Minibinder substitutions against a DUF2007 domain protein

The binder covered a run of strands on the target, the loops around them and one face of a neighboring helix, a surface that mixes hydrophobic and charged side chains. The target was a DUF2007 domain-containing protein from Bdellovibrionota, possibly a single domain of it, and the binder was a 94-residue miniprotein. Nothing here was measured: every structure was modelled, and every effect was computed from the modelled interface.

Target sequence: MEGAVDRFVVITTTSEQVLANKTCQAIEDAGIPVMLDHRQIGSGQRFASGFRVLVPSQHSQTAQRLAQATSSAYYVTSATSAI

Starting binder: SNEKESENFVVPSKPKGKRITDKMIEKVKKFLGNSAPEFVEKLKLAKIMNEQLLEEDKKEGVIGREISITRPKSLSGKRLKALRNLISRLIKAQ

Here is the predicted structure of the unmutated complex.
Amino acid sequence: MEGAVDRFVVITTTSEQVLANKTCQAIEDAGIPVMLDHRQIGSGQRFASGFRVLVPSQHSQTAQRLAQATSSAYYVTSATSAI
Amino acid sequence: SNEKESENFVVPSKPKGKRITDKMIEKVKKFLGNSAPEFVEKLKLAKIMNEQLLEEDKKEGVIGREISITRPKSLSGKRLKALRNLISRLIKAQ
Repeated sequence: MEGAVDRFVVITTTSEQVLANKTCQAIEDAGIPVMLDHRQIGSGQRFASGFRVLVPSQHSQTAQRLAQATSSAYYVTSATSAI
Repeated sequence: SNEKESENFVVPSKPKGKRITDKMIEKVKKFLGNSAPEFVEKLKLAKIMNEQLLEEDKKEGVIGREISITRPKSLSGKRLKALRNLISRLIKAQ
């Protein structure tokens, strides 16, 4: 066992809960630890909100490929449904 | 329908002192016994990530945060619901 994980890195972001969840599921199905961070950043009355998908840094490249594949499939399905 | 939101566990990472603790992880591990050992490891990783994110929060002006992790796939039905209730109670007891 490698001991402690060095760092978690953000591999993708989205404002859509459904895509965030599907992305995390695809990454976990590949055996990669994954977590979803929903955060709000603000100063005064301005807020920025979104979902960040994070994985241990050693899995970053694989997780990015899975996230991109998930996003592509998601938007293709959404476009087809809109017809 | 929005069935996918019910599959994630929301764990504490808010700046107001709620956090994943070793005590919480120990209680979840005792509840699970030999079931879903990967979920216990996922909680340990979530604790590490939460600590990393809290340090970022100080630098970036984060005012709210929820961390979600996926459910243990080997649990369903009543046991999954019981796990959700346990974690919810442990978070609230802080």

In the starting model, the binder's third helix lay across target F8 and M35, its second strand paired with the target backbone from L36 to Q40, and its first helix reached target Q17 and N21. Each design was made from, and compared with, the parent sequence, meaning the best one up to that point. Substituted residues always belong to the binder.

The first design was E56→L + V62→L + T70→D + K73→L. In the parent, E56 and K73 formed salt bridges with target R52 and D29, V62 rested on target R39, and T70 hydrogen-bonded to target E28. Predicted affinity fell sharply, and the complex could not be modelled with confidence. Removing salt-bridging charges while placing an aspartate near a target glutamate was plausibly costly, but no single substitution could be blamed.

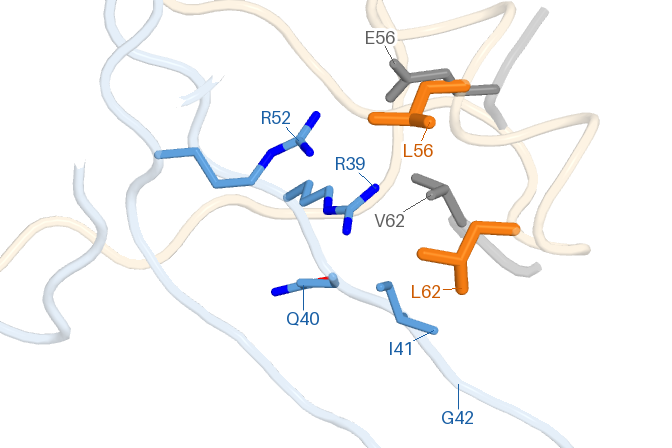
V62→L and E56→L laid onto the parent's pose near target R39 and R52, with old side chains in gray, new ones in orange and target residues in blue. Dashes in these pictures mark polar contacts in a single prediction; only those that persist from model to model count as bonds in the text.

Q52→E + L53→R altered adjacent positions in the third helix. Binder Q52 lay against target F8 and hydrogen-bonded to its backbone, while L53 touched target D37. The calculation strongly disfavored the pair and gave no reliable pose. Glutamate lacks glutamine's hydrogen-bond donor, and arginine may have been repelled by target R52, so either could have contributed.

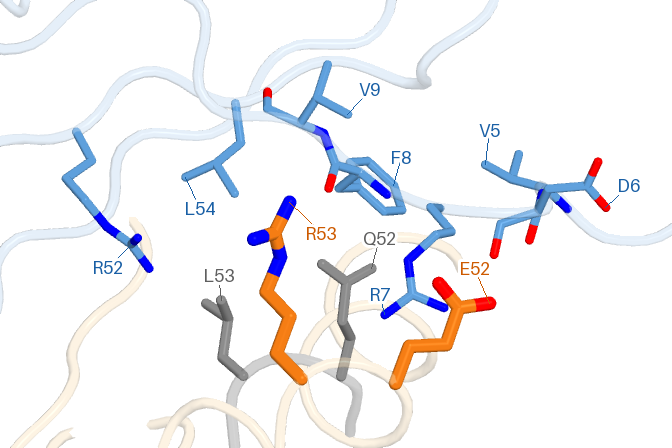
L53→R and Q52→E laid onto the parent's pose, with target R7, F8, R52 and L54.

Next came E5→K + L45→I + I63→L + R71→Q. E5 touched target Q17, L45 sat on target V5, F8 and P33, and I63 met target Q40 and G42; R71 had no lasting contact. Predicted binding was about the same, and the parent was kept. K5 lost touch with the target, I45 traded target V5 for M35, and L63 kept the backbone hydrogen bond to target Q40. The leucine and isoleucine exchanges probably preserved enough of the hydrophobic packing.

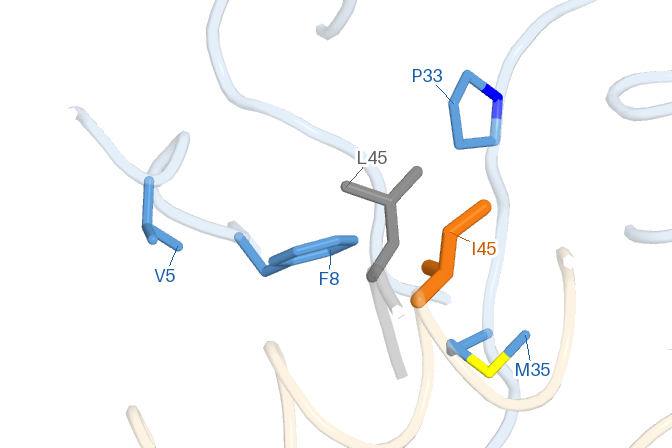
L45→I beside target V5, F8, P33 and M35.

E56→R, on its own, reversed the charge of the residue paired with target R52. The modelled interaction got weaker. R56 found no stable partner, and binder R65 lost its salt bridge to target D37, although binder D57 now paired with target R39 and R52. Another positive charge probably sat poorly beside these target arginines.

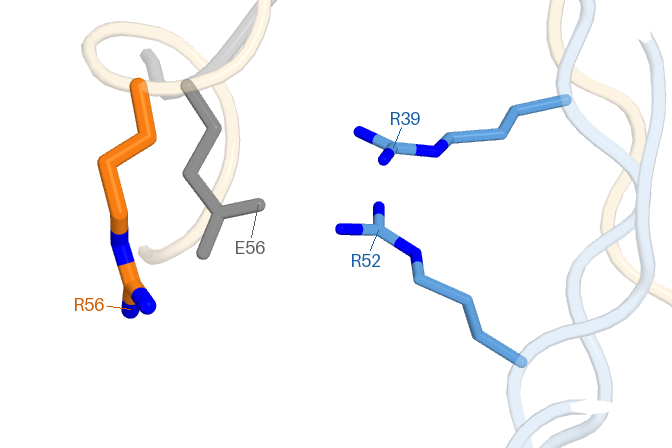
E56→R with target R39 and R52.

In K4→E + R65→I, K4 had no regular target contact, whereas R65 formed a salt bridge with target D37 and lay close to the like charges of target R39 and R52. The predicted effect was neutral, so neither substitution was retained. I65 still leaned on target D37, and E4 remained free. Losing the attraction may have been offset by relief of the repulsion.

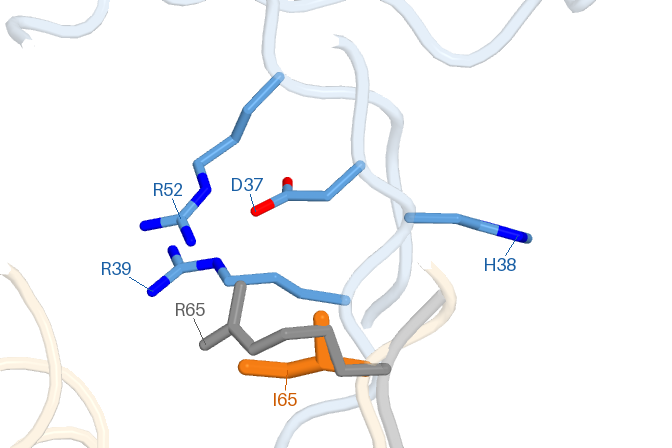
R65→I among target D37, H38, R39 and R52.

K4→E + M49→V + E55→L + R89→K involved one interface residue, M49, which nestled against target F8, M35 and L54. Predicted affinity hardly moved, and the parent stood. The shorter valine reached target F8 and M35 but not L54, and the other new residues made no lasting contact. A smaller hydrophobic residue thus seemed tolerable at 49. The salt bridge from binder E56 to target R52 also disappeared, suggesting that the earlier cost of E56→R involved more than losing that bridge.

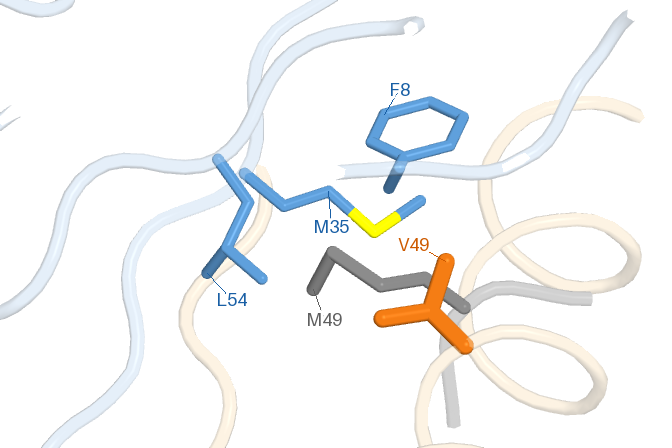
M49→V against target F8, M35 and L54.

Another design combined E5→R + Q52→V + G64→Q + E66→S. E5 and Q52 touched target Q17 and F8, respectively, and the backbones of G64 and E66 hydrogen-bonded to target Q40 and H38. It was predicted to bind more weakly, and its placement on the target was uncertain. Valine cannot make the side-chain hydrogen bond of Q52, and replacing the glycine may have disturbed the strand, but the causes could not be separated.

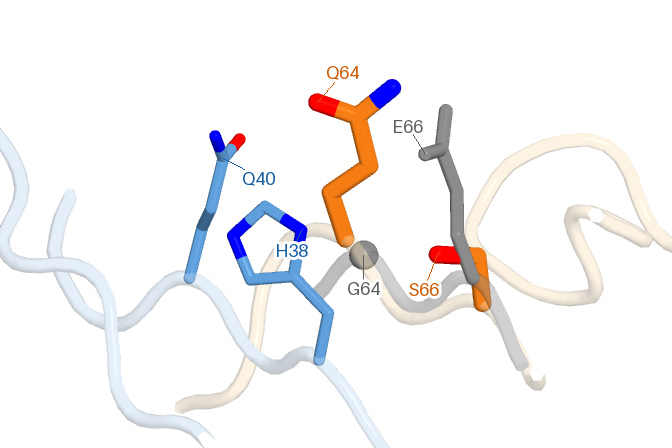
G64→Q and E66→S opposite target H38 and Q40.

S68→Y changed a strand residue that touched target L36 and hydrogen-bonded to it through the backbone. The modelled interaction got stronger, and this design became the parent sequence. Tyrosine kept both interactions and also reached target F51. Its ring probably covered hydrophobic surface that serine was too small to reach, and the predicted gain came even though binder T70 lost contact with target E28 in this model.

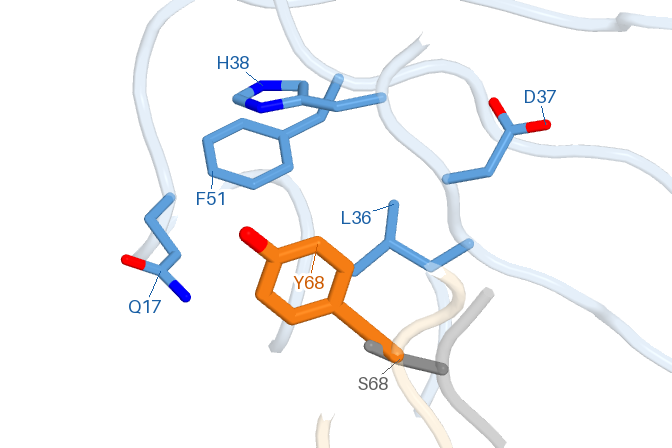
S68→Y with target Q17, L36, H38 and F51.

K14→L + V62→I was then made on the Y68 parent, where K14 had no consistent contact and V62 lay on target R39 and I41. The calculation favored the design, and both substitutions were carried forward. I62 touched the same residues as valine and L14 stayed out of the interface, while binder E5 gained contacts with target V18 and N21. The larger isoleucine may have fitted more snugly, but the contacts did not clearly explain the gain or assign it to either substitution.

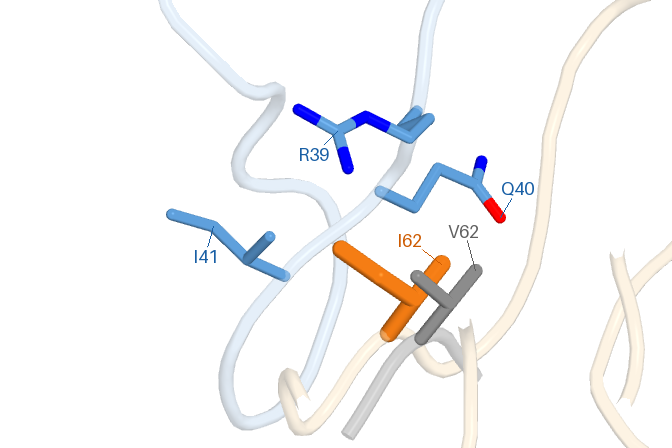
V62→I next to target R39, Q40 and I41.

In P12→L + N50→H + G61→H + T70→P, neither P12 nor N50 had a steady partner on the target. G61 only grazed target Q40, I41 and G42, and T70, in the current parent's model, again hydrogen-bonded to target E28. Predicted affinity rose, and all four substitutions entered the parent sequence. H61 made a backbone hydrogen bond to target G42, as glycine had at the start, P70 rested on target E28 and V34, and binder D57 gained a salt bridge to target R39. L12 and H50 made no lasting contact. Firmer anchoring at both ends of the strand was a possible reason, though no substitution was tested alone.

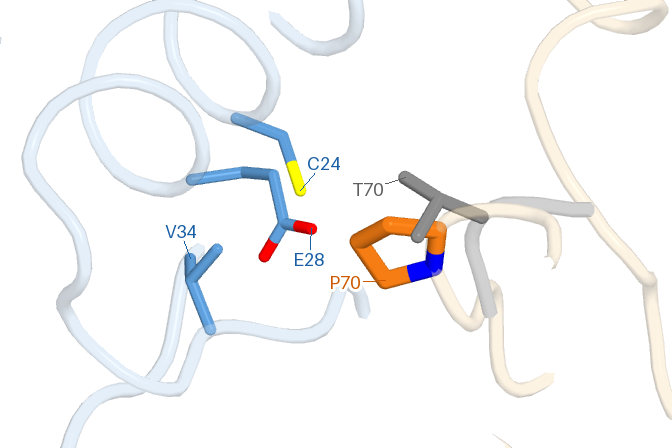
T70→P near target C24, E28 and V34.

M49→E + H61→G + I62→G + E66→P followed. M49 lay on target F8, M35 and L54, I62 touched target R39, and H61 and E66 made backbone hydrogen bonds to target G42 and H38. The predicted effect was strongly negative, with no dependable pose. Likely contributors were a charge placed on a hydrophobic patch, a loop loosened by glycines, and a proline in the paired strand, since proline has no backbone NH to donate.

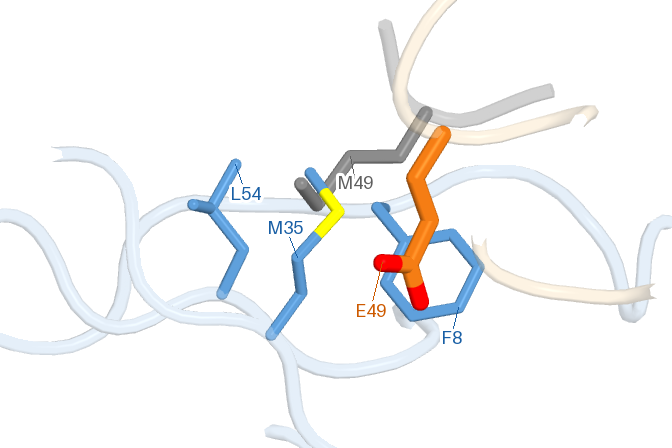
M49→E facing target F8, M35 and L54.

S6→V replaced a serine in the first helix that only brushed target Q17 and N21. The modelled interaction was essentially unchanged, and serine stayed. Valine made equally marginal contact, so the position was probably too peripheral for this exchange to matter.

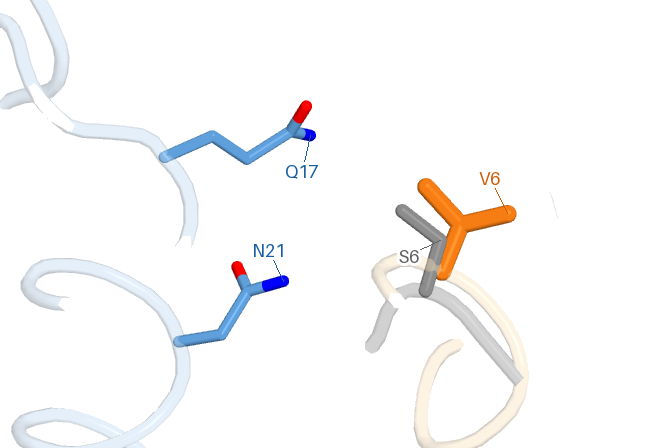
S6→V near target Q17 and N21.

M49→F + G64→P changed the methionine on target F8, M35 and L54 and the glycine whose backbone bonded to target Q40. The design was predicted to bind far more weakly. F49 kept the methionine's partners, but P64 lost the bond to target Q40 and barely reached target D37, and binder H61 lost its bond to target G42. This pointed to proline disrupting the strand pairing. Crowding by phenylalanine could not be excluded, however, as binder L45 also lost contact with target F8.

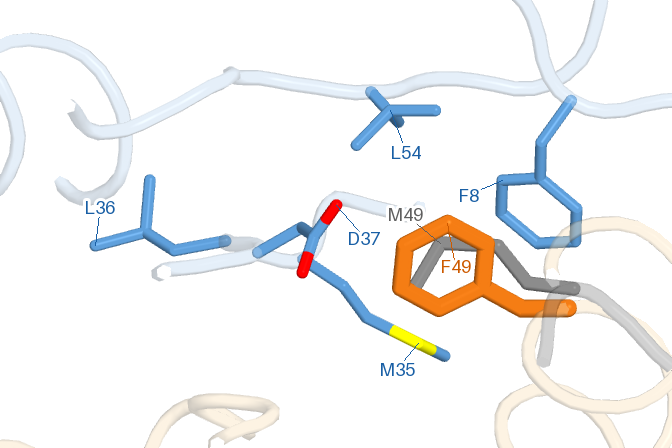
M49→F beside target F8, M35 and L54.

L45→F put an aromatic ring in place of the leucine on target V5, F8 and P33. The calculation showed no real preference, and leucine was retained. Phenylalanine covered the same target residues. Together with the earlier isoleucine, this suggested that the site accepted hydrophobic side chains of several shapes without rewarding extra bulk.

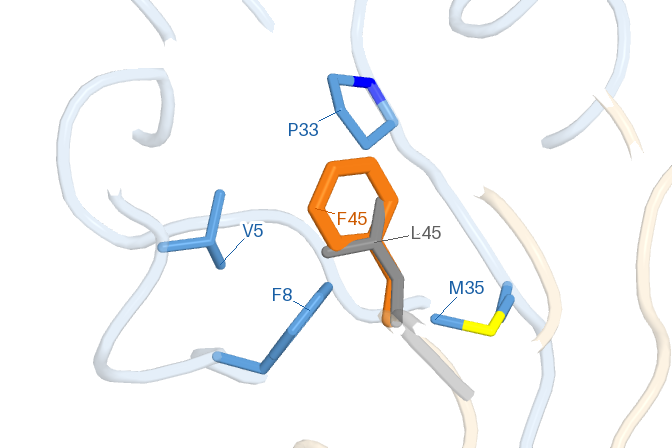
L45→F against target V5, F8, P33 and M35.

N2→I + F9→Y involved N2, which grazed target Q17, and F9, which lay on target N21 and C24. Predicted affinity stayed level, leaving the parent in place. I2 made no stable contact, while Y9 kept the ring's contacts, reached target L36 and hydrogen-bonded to target N21. Binder Y68 lost a hydrogen bond it had been making to target Q17, so gains and losses may have cancelled.

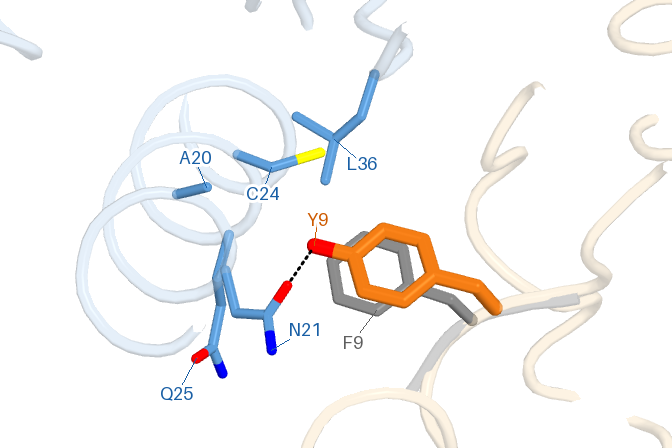
F9→Y with target N21, C24, Q25 and L36.

F9→H tested a smaller, more polar ring at the same site on target N21 and C24. The predicted effect was negligible, and the substitution was not kept. Histidine touched target N21 but no longer C24, which implied that the C24 contact contributed little.

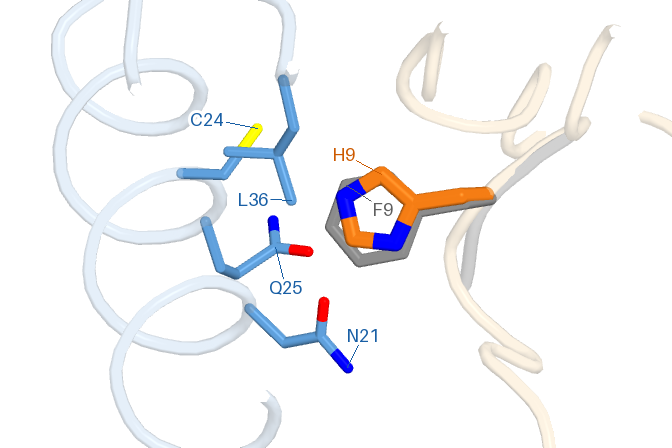
F9→H with target N21, C24, Q25 and L36.

The best design overall carried P12→L + K14→L + N50→H + G61→H + V62→I + S68→Y + T70→P. It was predicted to bind much more tightly than the starting binder, and its interface was modelled with confidence.

Final binder: SNEKESENFVVLSLPKGKRITDKMIEKVKKFLGNSAPEFVEKLKLAKIMHEQLLEEDKKEHIIGREIYIPRPKSLSGKRLKALRNLISRLIKAQ

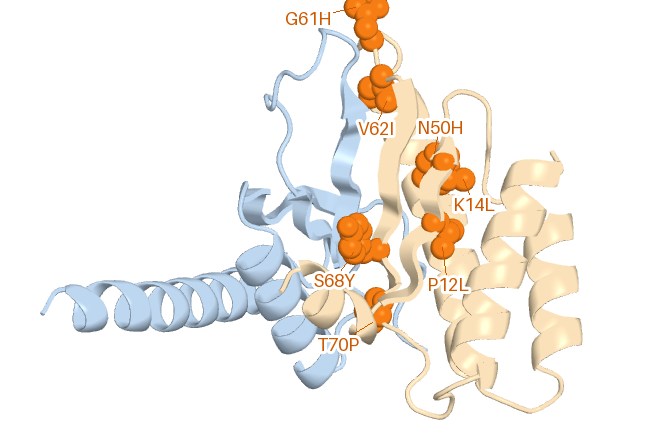
The final complex, with the target in pale blue, the binder in pale orange and side chains that differ from the start as orange spheres.

Taken together, the predictions favored a binder that paired a strand with the target backbone at L36, H38, Q40 and G42, through binder positions 68, 66, 64, 63 and 61. The clearest side-chain gain was tyrosine at 68, reaching target L36 and F51. Isoleucine at 62, histidine at 61 and proline at 70 belonged to favored combinations, without individual proof. On the target's hydrophobic patch around F8 and M35, the predictions supported nonpolar residues at binder positions 45 and 49, with some freedom in size, and the favored designs all kept glutamine at 52 by the backbone of target F8. They also kept acidic residues at 56 and 57 near target R39 and R52, and lysines at 42 and 73 facing target E28 and D29. Positions 6, 9 and 65 tolerated the substitutions tried.

The predictions argued against arginine at binder position 56. On the less direct evidence of combined substitutions, they also disfavored proline at 64 or 66 within the paired strand, a charge at 49, replacing Q52, and removing salt bridges together while adding an acid near target E28.